# Mutating a minibinder against a Rieske 2Fe-2S domain-containing protein

The target, a Rieske 2Fe-2S domain-containing protein from the Terrabacteria group: MSTDAAAPATTGHVVCPVSELPPGTRRVVSVGDTQIGVFNVAGEFYALRNRCPHKGGALCEGPITGTTLPTSNRTYTYGRSGEIVRCAWHGWEFEIATGVAIVDPRIRTKSYPVTVDDDQVVVHL

The starting binder: NPDFDRFMLTFRKIESPDDQDEAAERFMFRWLDVNERKGLLTEDRFWSFMDLMDGLWDRIAANR

The two are predicted to dock like this:
């Protein structure tokens, strides 16, 4: 039995069966007035608000990518394939797992817990 | 949010949506920088501010 004090109430919303959201894919759903992108990143599920904080673009409809990583001194490599979603409006990149913008980690979109209940992907908001 | 209210006094005078866009973006980053430096950028203050900015982005989009 949980001993944690009252967390804000949330409601589970079934998105789809796990089998319909394979790794490297996303599904955008509407829950009330909120659009949410639900992503499978290498077997882990994450949910982000489908709104770029940088000027309101449809973030979760952008490409799922990696990003350029700095190395020590004067070189860069490409990595984190499948971990990033890029807003199509101005190209801002966000970590799918956290909703945090790569260019400025103070800026983020809302993220939501995702569970798998009876083989269904469920987002909680 | 008195900083947002003060910004809106000048924002209302801007006619061009491109100029509105630039002004709003500069204000957003300035607000974040100032509040981070003051140690006031709590989670509650951040999300409250971003809700205001969401409304502003919608207003600018409607002006296009």
């Amino acid at each position: 039995m949980s001993t944690d004090a009252a967390a804000p109430a949330t409601t589970g919303h079934v998105v789809c069966p796990v089998s319909e959201l394979p790794p490297g894919t996303r599904r955008v759903v509407s829950v009330g007035d909120t659009q949410i992108g639900v992503f499978n990143v290498a077997g882990e599920f994450y949910a982000l608000r489908n709104r770029c904080p940088h000027k309101g673009g449809a973030l979760c409809e952008g490409p799922i990518t990696g990003t350029t990583l700095p190395t020590s001194n004067r070189t860069y490599t490409y990595g984190r394939s499948g971990e990033i979603v890029r807003c199509a409006w101005h190209g801002w990149e966000f970590e799918i797992a956290t909703g945090v913008a790569i260019v400025d980690p103070r800026i983020r979109t809302k993220s939501y817990p995702v569970t798998v209940d009876d083989d269904q992907v469920v987002v909680h908001l | 949010n008195p900083d947002f209210d003060r910004f809106m006094l000048t924002f209302r005078k801007i006619e061009s949506p491109d100029d509105q866009d630039e002004a709003a973006e500069r204000f957003m980053f300035r607000w974040l920088d100032v509040n981070e430096r003051k140690g006031l950028l709590t989670e509650d203050r951040f999300w409250s501010f971003m809700d205001l900015m969401d409304g502003l982005w919608d207003r600018i989009a409607a002006n296009r």

All structures here are computed, so every effect on binding is a prediction rather than a measurement.

## Acidic side chains facing the target's Arg49 to Lys55

What do p.Arg12Asp and p.Asp54Glu do to the starting binder? Arg12 has no lasting contact with the target, while Asp54 forms salt bridges with target Arg49 and Arg51. The mutant ranks better and becomes the working design. Glu54 keeps both bridges, though a backbone hydrogen bond to Arg51 goes, and Asp12 makes no lasting contact. Longer reach or a more negative binder may suit this basic surface, but the two mutations are not tested apart.

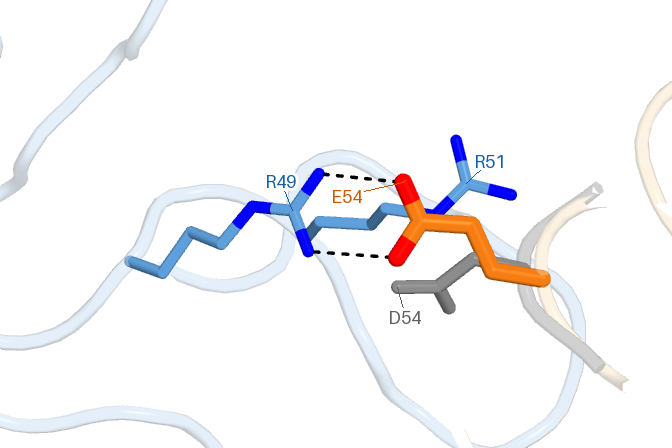
The p.Asp54Glu site with target Arg49 and Arg51, showing the old side chain in gray, the new one in orange and target residues in blue. Each close-up shows one of several predicted models, with close polar atoms joined by dashes; only those that persist from model to model count as bonds in the text.

How does the binder respond to p.Glu25Ala with p.Met50Leu? Glu25 hydrogen-bonds to target His54 and pairs with target Lys55, and Met50 rests on target Pro53. The mutant ranks far worse and cannot be placed reliably on the target. Alanine can make neither polar interaction, a plausible cause, though branched leucine may also fit poorly.

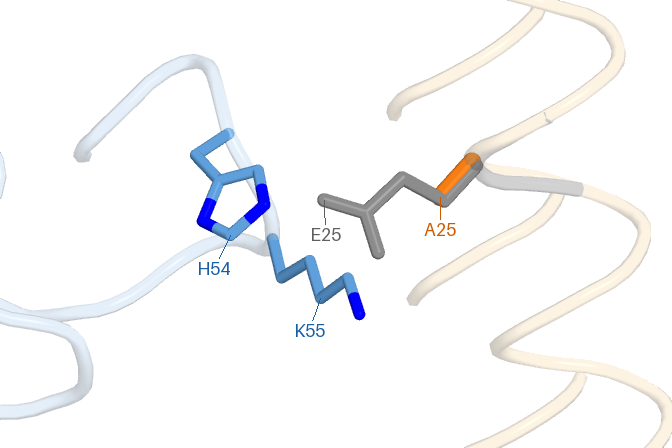
The p.Glu25Ala site near target His54 and Lys55, with the mutant overlaid on the earlier pose.

What about p.Asp21Ser alone? Asp21 makes a salt bridge with target Lys55. This mutation is predicted to diminish binding. Ser21 offers that lysine a neutral hydrogen bond, and binder Trp57 loses its bond to the backbone of target His54. In this setting, the charge pair seems to be worth more.

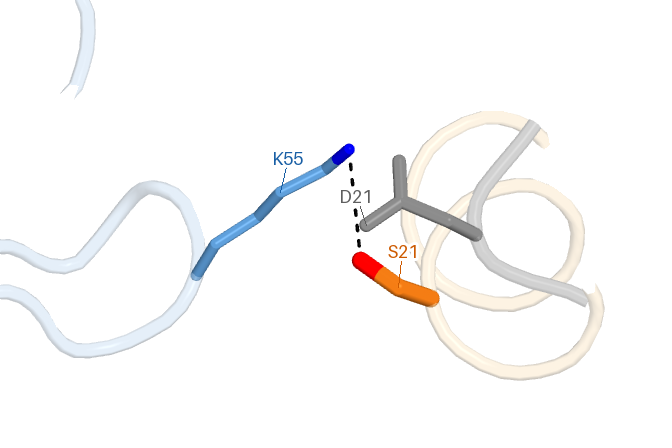
The p.Asp21Ser site beside target Lys55.

## Around the target's Arg106 and Ile107

What follows from p.Leu41Gln and p.Phe46Glu? Leu41, in a binder loop, leans on target Arg106, and Phe46 covers target Ile107 and Arg108. The pair is predicted to diminish binding sharply, leaving no dependable docking. Both mutations put polar groups in place of hydrocarbon, which probably weakens the cover over Ile107 and the arginines' stems.

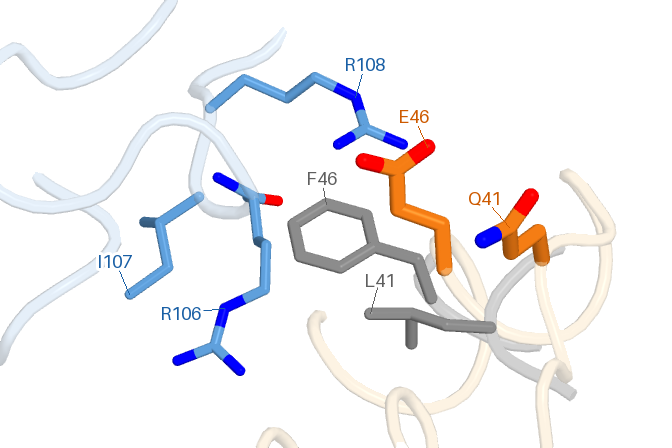
The p.Phe46Glu and p.Leu41Gln sites near target Arg106, Ile107 and Arg108, overlaid on the earlier pose.

Where do p.Glu25Leu, p.Glu36Ser and p.Trp57Phe lead? Glu25 and Trp57 both engage target His54 and Lys55, while Glu36 pairs with target Arg106. This mutant ranks far worse, and its position on the target is uncertain. Removing two carboxylates and the indole's hydrogen-bond donor may strip away too many anchors at once.

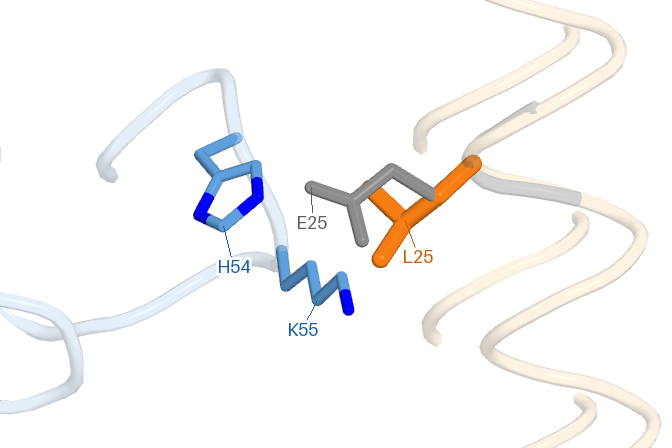
The p.Glu25Leu site near target His54 and Lys55, overlaid on the earlier pose.

How do p.Leu32Tyr and p.Trp47Leu fare? Leu32 touches target Ile107 and shares a backbone hydrogen bond with target Arg106. Trp47 lies across target Arg108, Thr109 and Lys110. The mutant ranks much worse, with no trustworthy bound arrangement. Tyrosine may fit leucine's place badly, or leucine may be too small to replace the broad indole.

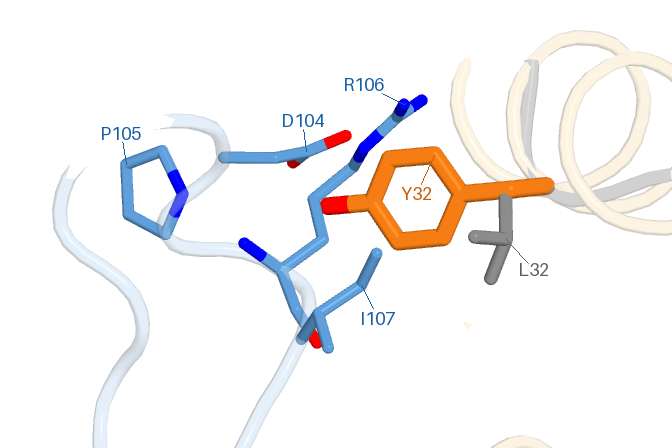
The p.Leu32Tyr site near target Asp104, Pro105, Arg106 and Ile107, overlaid on the earlier pose.

What is the effect of two tyrosines, p.Glu36Tyr and p.Met50Tyr? Glu36 bridges to target Arg106, and Met50 meets target Pro53. Predicted binding is greatly diminished, and the model finds no convincing complex. The lost charge could be responsible, as could a rigid ring replacing flexible methionine.

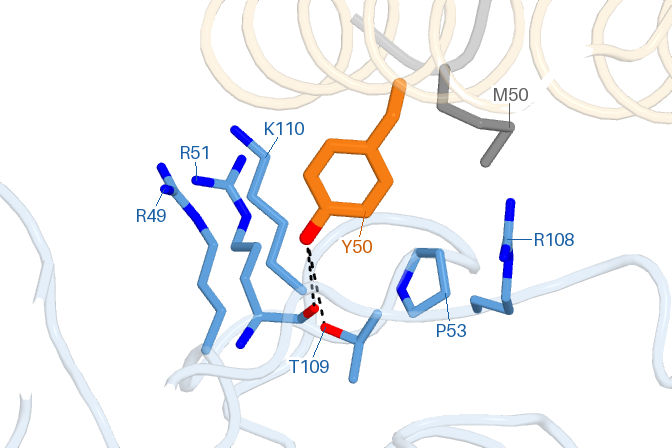
The p.Met50Tyr site with target residues including Arg51, Pro53 and Arg108.

What if p.Glu36Tyr comes with p.Phe46Val and p.Glu54Val? The two glutamates pair with target Arg106, Arg49 and Arg51, and Phe46 lies against target Ile107 and Arg108. Again the mutant ranks far worse and lacks a reliable placement. It gives up acidic partners and an aromatic face, and valine is poor at supporting helices, so several causes are possible.

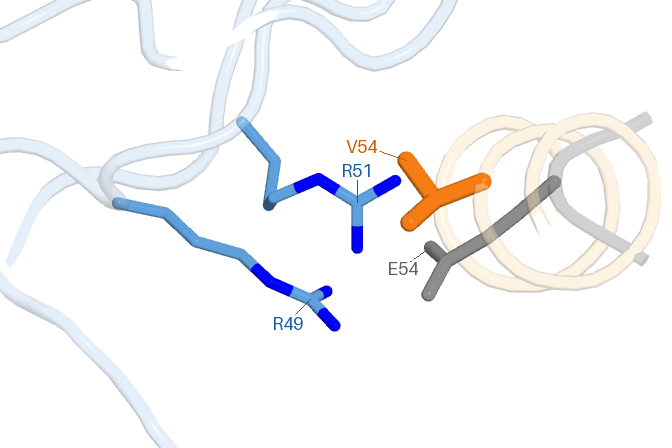
The p.Glu54Val site with target Arg49 and Arg51.

What comes of p.Phe29Tyr and p.Leu41Ile? Phe29 nestles against target Trp92 and Ile107, and Leu41 against target Arg106. These mutations are predicted to diminish binding substantially. Tyr29 keeps both neighbors, but Ile41 no longer holds Arg106, and binder Leu32 and Trp57 lose hydrogen bonds to the target. An added hydroxyl or a shifted branch may be enough to unsettle a close fit.

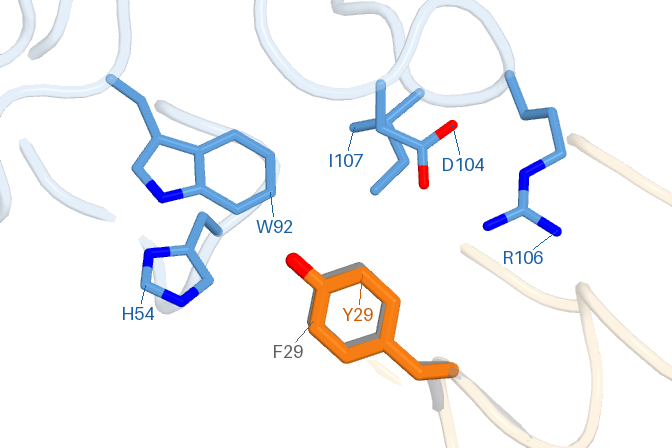
The p.Phe29Tyr site with target His54, Trp92, Asp104, Arg106 and Ile107.

## Helix 3 and the basic patches of the target

How does the design take p.Trp47Asp and p.Trp57Gln? Trp47 spans target Arg108 to Lys110, and Trp57 lies along target His54 and Lys55. The mutant ranks worse. Asp47 gains a salt bridge with Arg108, while Gln57 hydrogen-bonds to target Arg51 and the backbone of target Pro53 and His54. These polar contacts apparently cannot repay the loss of two large rings.

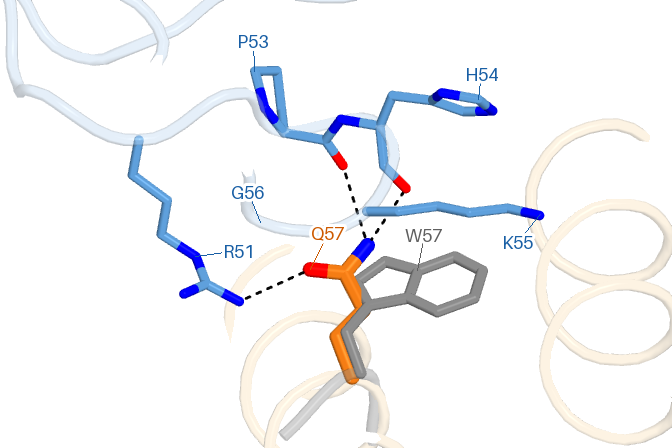
The p.Trp57Gln site with target Arg51 and Pro53 through Gly56.

What happens with p.Asp33Asn and p.Glu36Gly? Both original residues form salt bridges with target Arg106. The mutant ranks far worse, and no binding mode stands out as credible. The arginine loses both of these acidic partners, and glycine may also loosen the binder's helix 2.

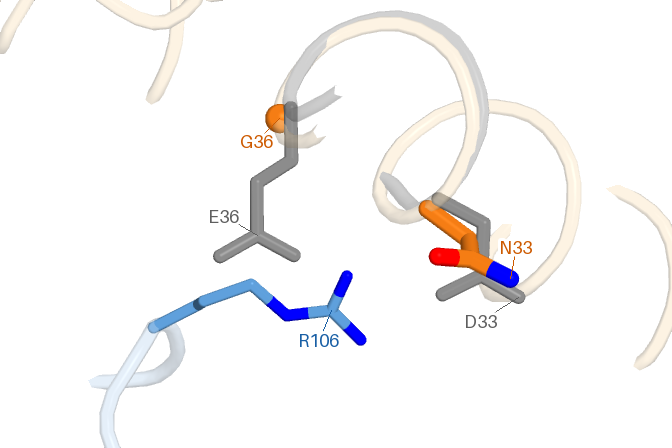
The p.Asp33Asn and p.Glu36Gly sites near target Arg106, overlaid on the earlier pose.

What does p.Glu43Asp change? Glu43 pairs with target Arg108. The mutation is predicted to boost binding and joins the working design. Asp43 makes the same salt bridge, so the contacts do not explain the gain, although a shorter side chain may have less freedom to lose on binding.

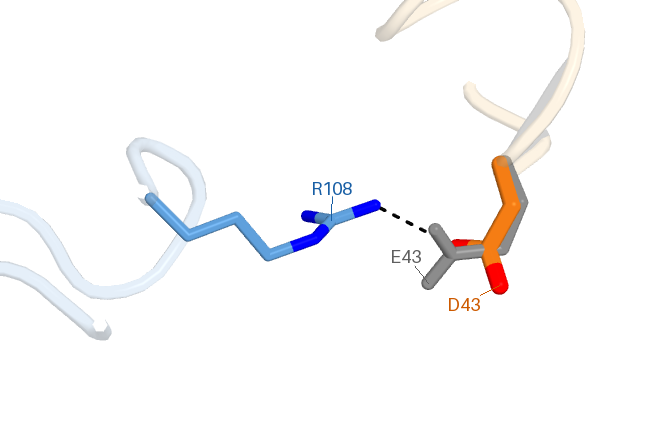
The p.Glu43Asp site beside target Arg108.

How do p.Pro2Arg, p.Asp21Ser and p.Phe46Tyr act together? Pro2 has no persistent target contact, Asp21 pairs with target Lys55, and Phe46 covers target Ile107 and Arg108. The mutant ranks better, and all three mutations are carried forward. Tyr46 retains that cover and adds a hydrogen bond to the Arg108 backbone. Ser21 hydrogen-bonds to Lys55, Arg2 has no persistent partner, and binder Glu54 gains a backbone bond to target Arg51. Since p.Asp21Ser alone ranks worse, the new hydroxyl at 46 is an appealing explanation, but it is never tested by itself.

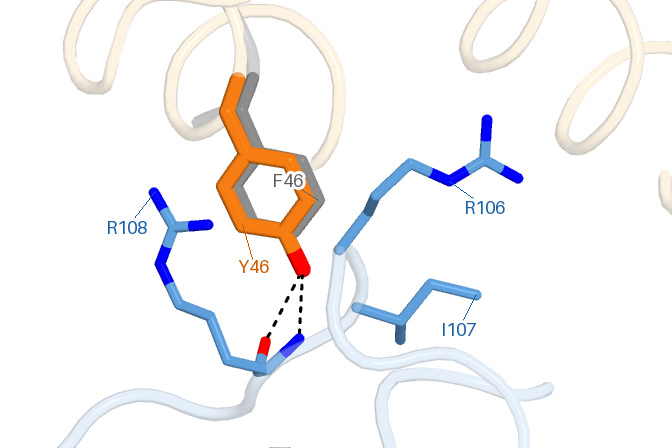
The p.Phe46Tyr site with target Arg106, Ile107 and Arg108.

## Along the binder's helix 2

What results from p.Ser21Lys, p.Met28Phe and p.Trp57Tyr? Ser21 and Trp57 contact target Lys55, while Met28 only grazes target Pro53 and Ile107. A steep drop in binding is predicted. Phe28 now presses on both its neighbors and Tyr57 reaches target Gly56, but Lys21 makes no hydrogen bond to Lys55, and binder Tyr46 leaves Ile107. Repulsion between the lysines, or crowding by Phe28, may be the cause.

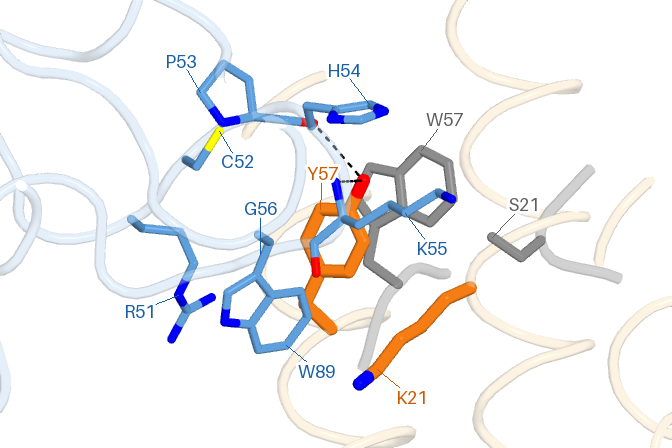
The p.Trp57Tyr and p.Ser21Lys sites with target Arg51 through Gly56 and Trp89.

And p.Leu32Ser with p.Asp33Glu and p.Glu54Met? Leu32 sits against target Ile107, Asp33 pairs with target Arg106, and Glu54 with target Arg49 and Arg51. The mutant ranks far worse. Ser32 hardly reaches the target, Glu33 and Met54 touch it without salt bridges, and binder Tyr46 slips off Ile107. Binder Asp51 picks up Arg49, which seems too little to offset the lost bridges and nonpolar contact.

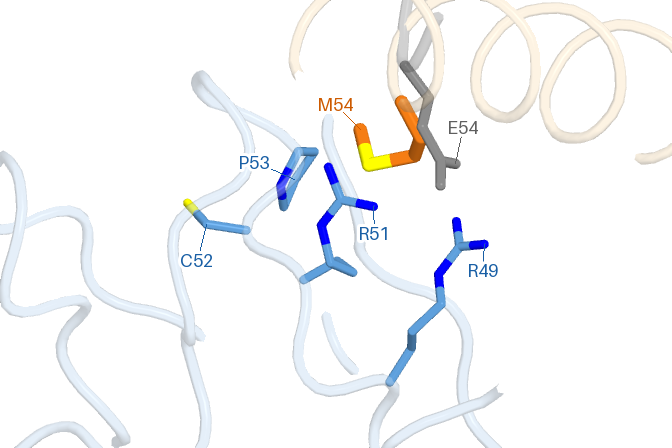
The p.Glu54Met site with target Arg49, Arg51, Cys52 and Pro53.

What does p.Leu32His do by itself? Leu32 contacts target Ile107 and shares a backbone hydrogen bond with target Arg106. The mutant ranks worse. His32 touches both residues, but the hydrogen bond is gone. A polar ring is probably a poorer match for isoleucine than leucine is.

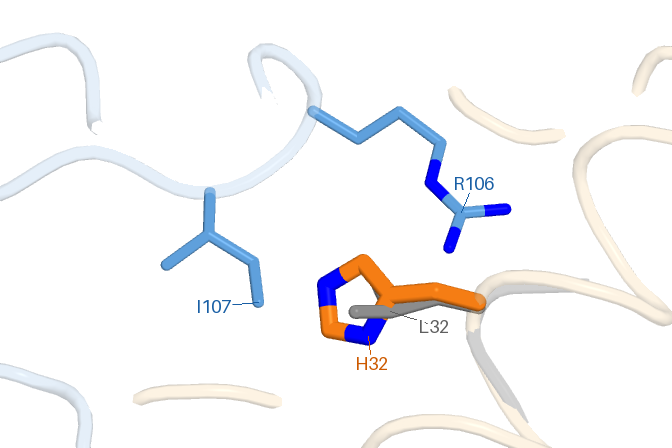
The p.Leu32His site with target Arg106 and Ile107.

## The whole interface

The best design carries p.Pro2Arg, p.Arg12Asp, p.Asp21Ser, p.Glu43Asp, p.Phe46Tyr and p.Asp54Glu. It ranks far better than the starting binder, and its interface is predicted with confidence.

Its sequence is: NRDFDRFMLTFDKIESPDDQSEAAERFMFRWLDVNERKGLLTDDRYWSFMDLMEGLWDRIAANR

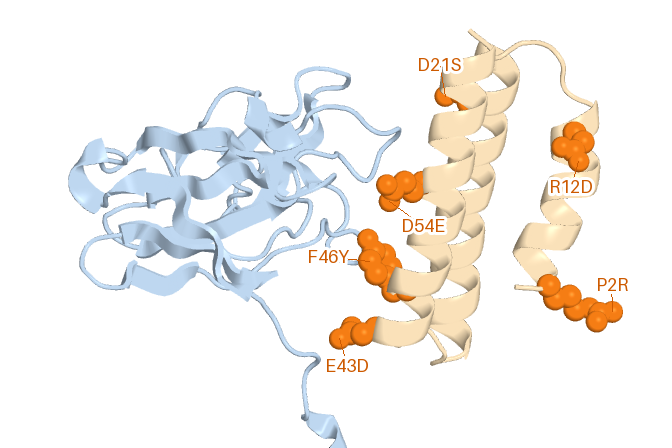
The final complex, with the target in pale blue, the binder in pale orange and side chains that differ from the start as orange spheres.

The predictions favor acidic side chains facing the target's basic ones: binder Glu25 at Lys55, Asp33 and Glu36 at Arg106, Asp43 at Arg108, and Glu54 at Arg49 and Arg51. Binder Asp51 and Asp58, never mutated, add bridges to target Lys110 and Arg51.

They also favor close nonpolar contact, with binder Phe29, Leu32 and Tyr46 around target Ile107, Leu41 at Arg106, and Met50 at Pro53. Binder Trp47 and Trp57 supply broad rings against the target's Arg108 to Lys110 and Lys55, respectively.

Most mutants combine mutations, so the value of individual positions is largely inferred. With that limit, the predictions argue against neutralizing several acids, placing lysine opposite target Lys55, shrinking the aromatic residues, or replacing binder Leu32 with something polar.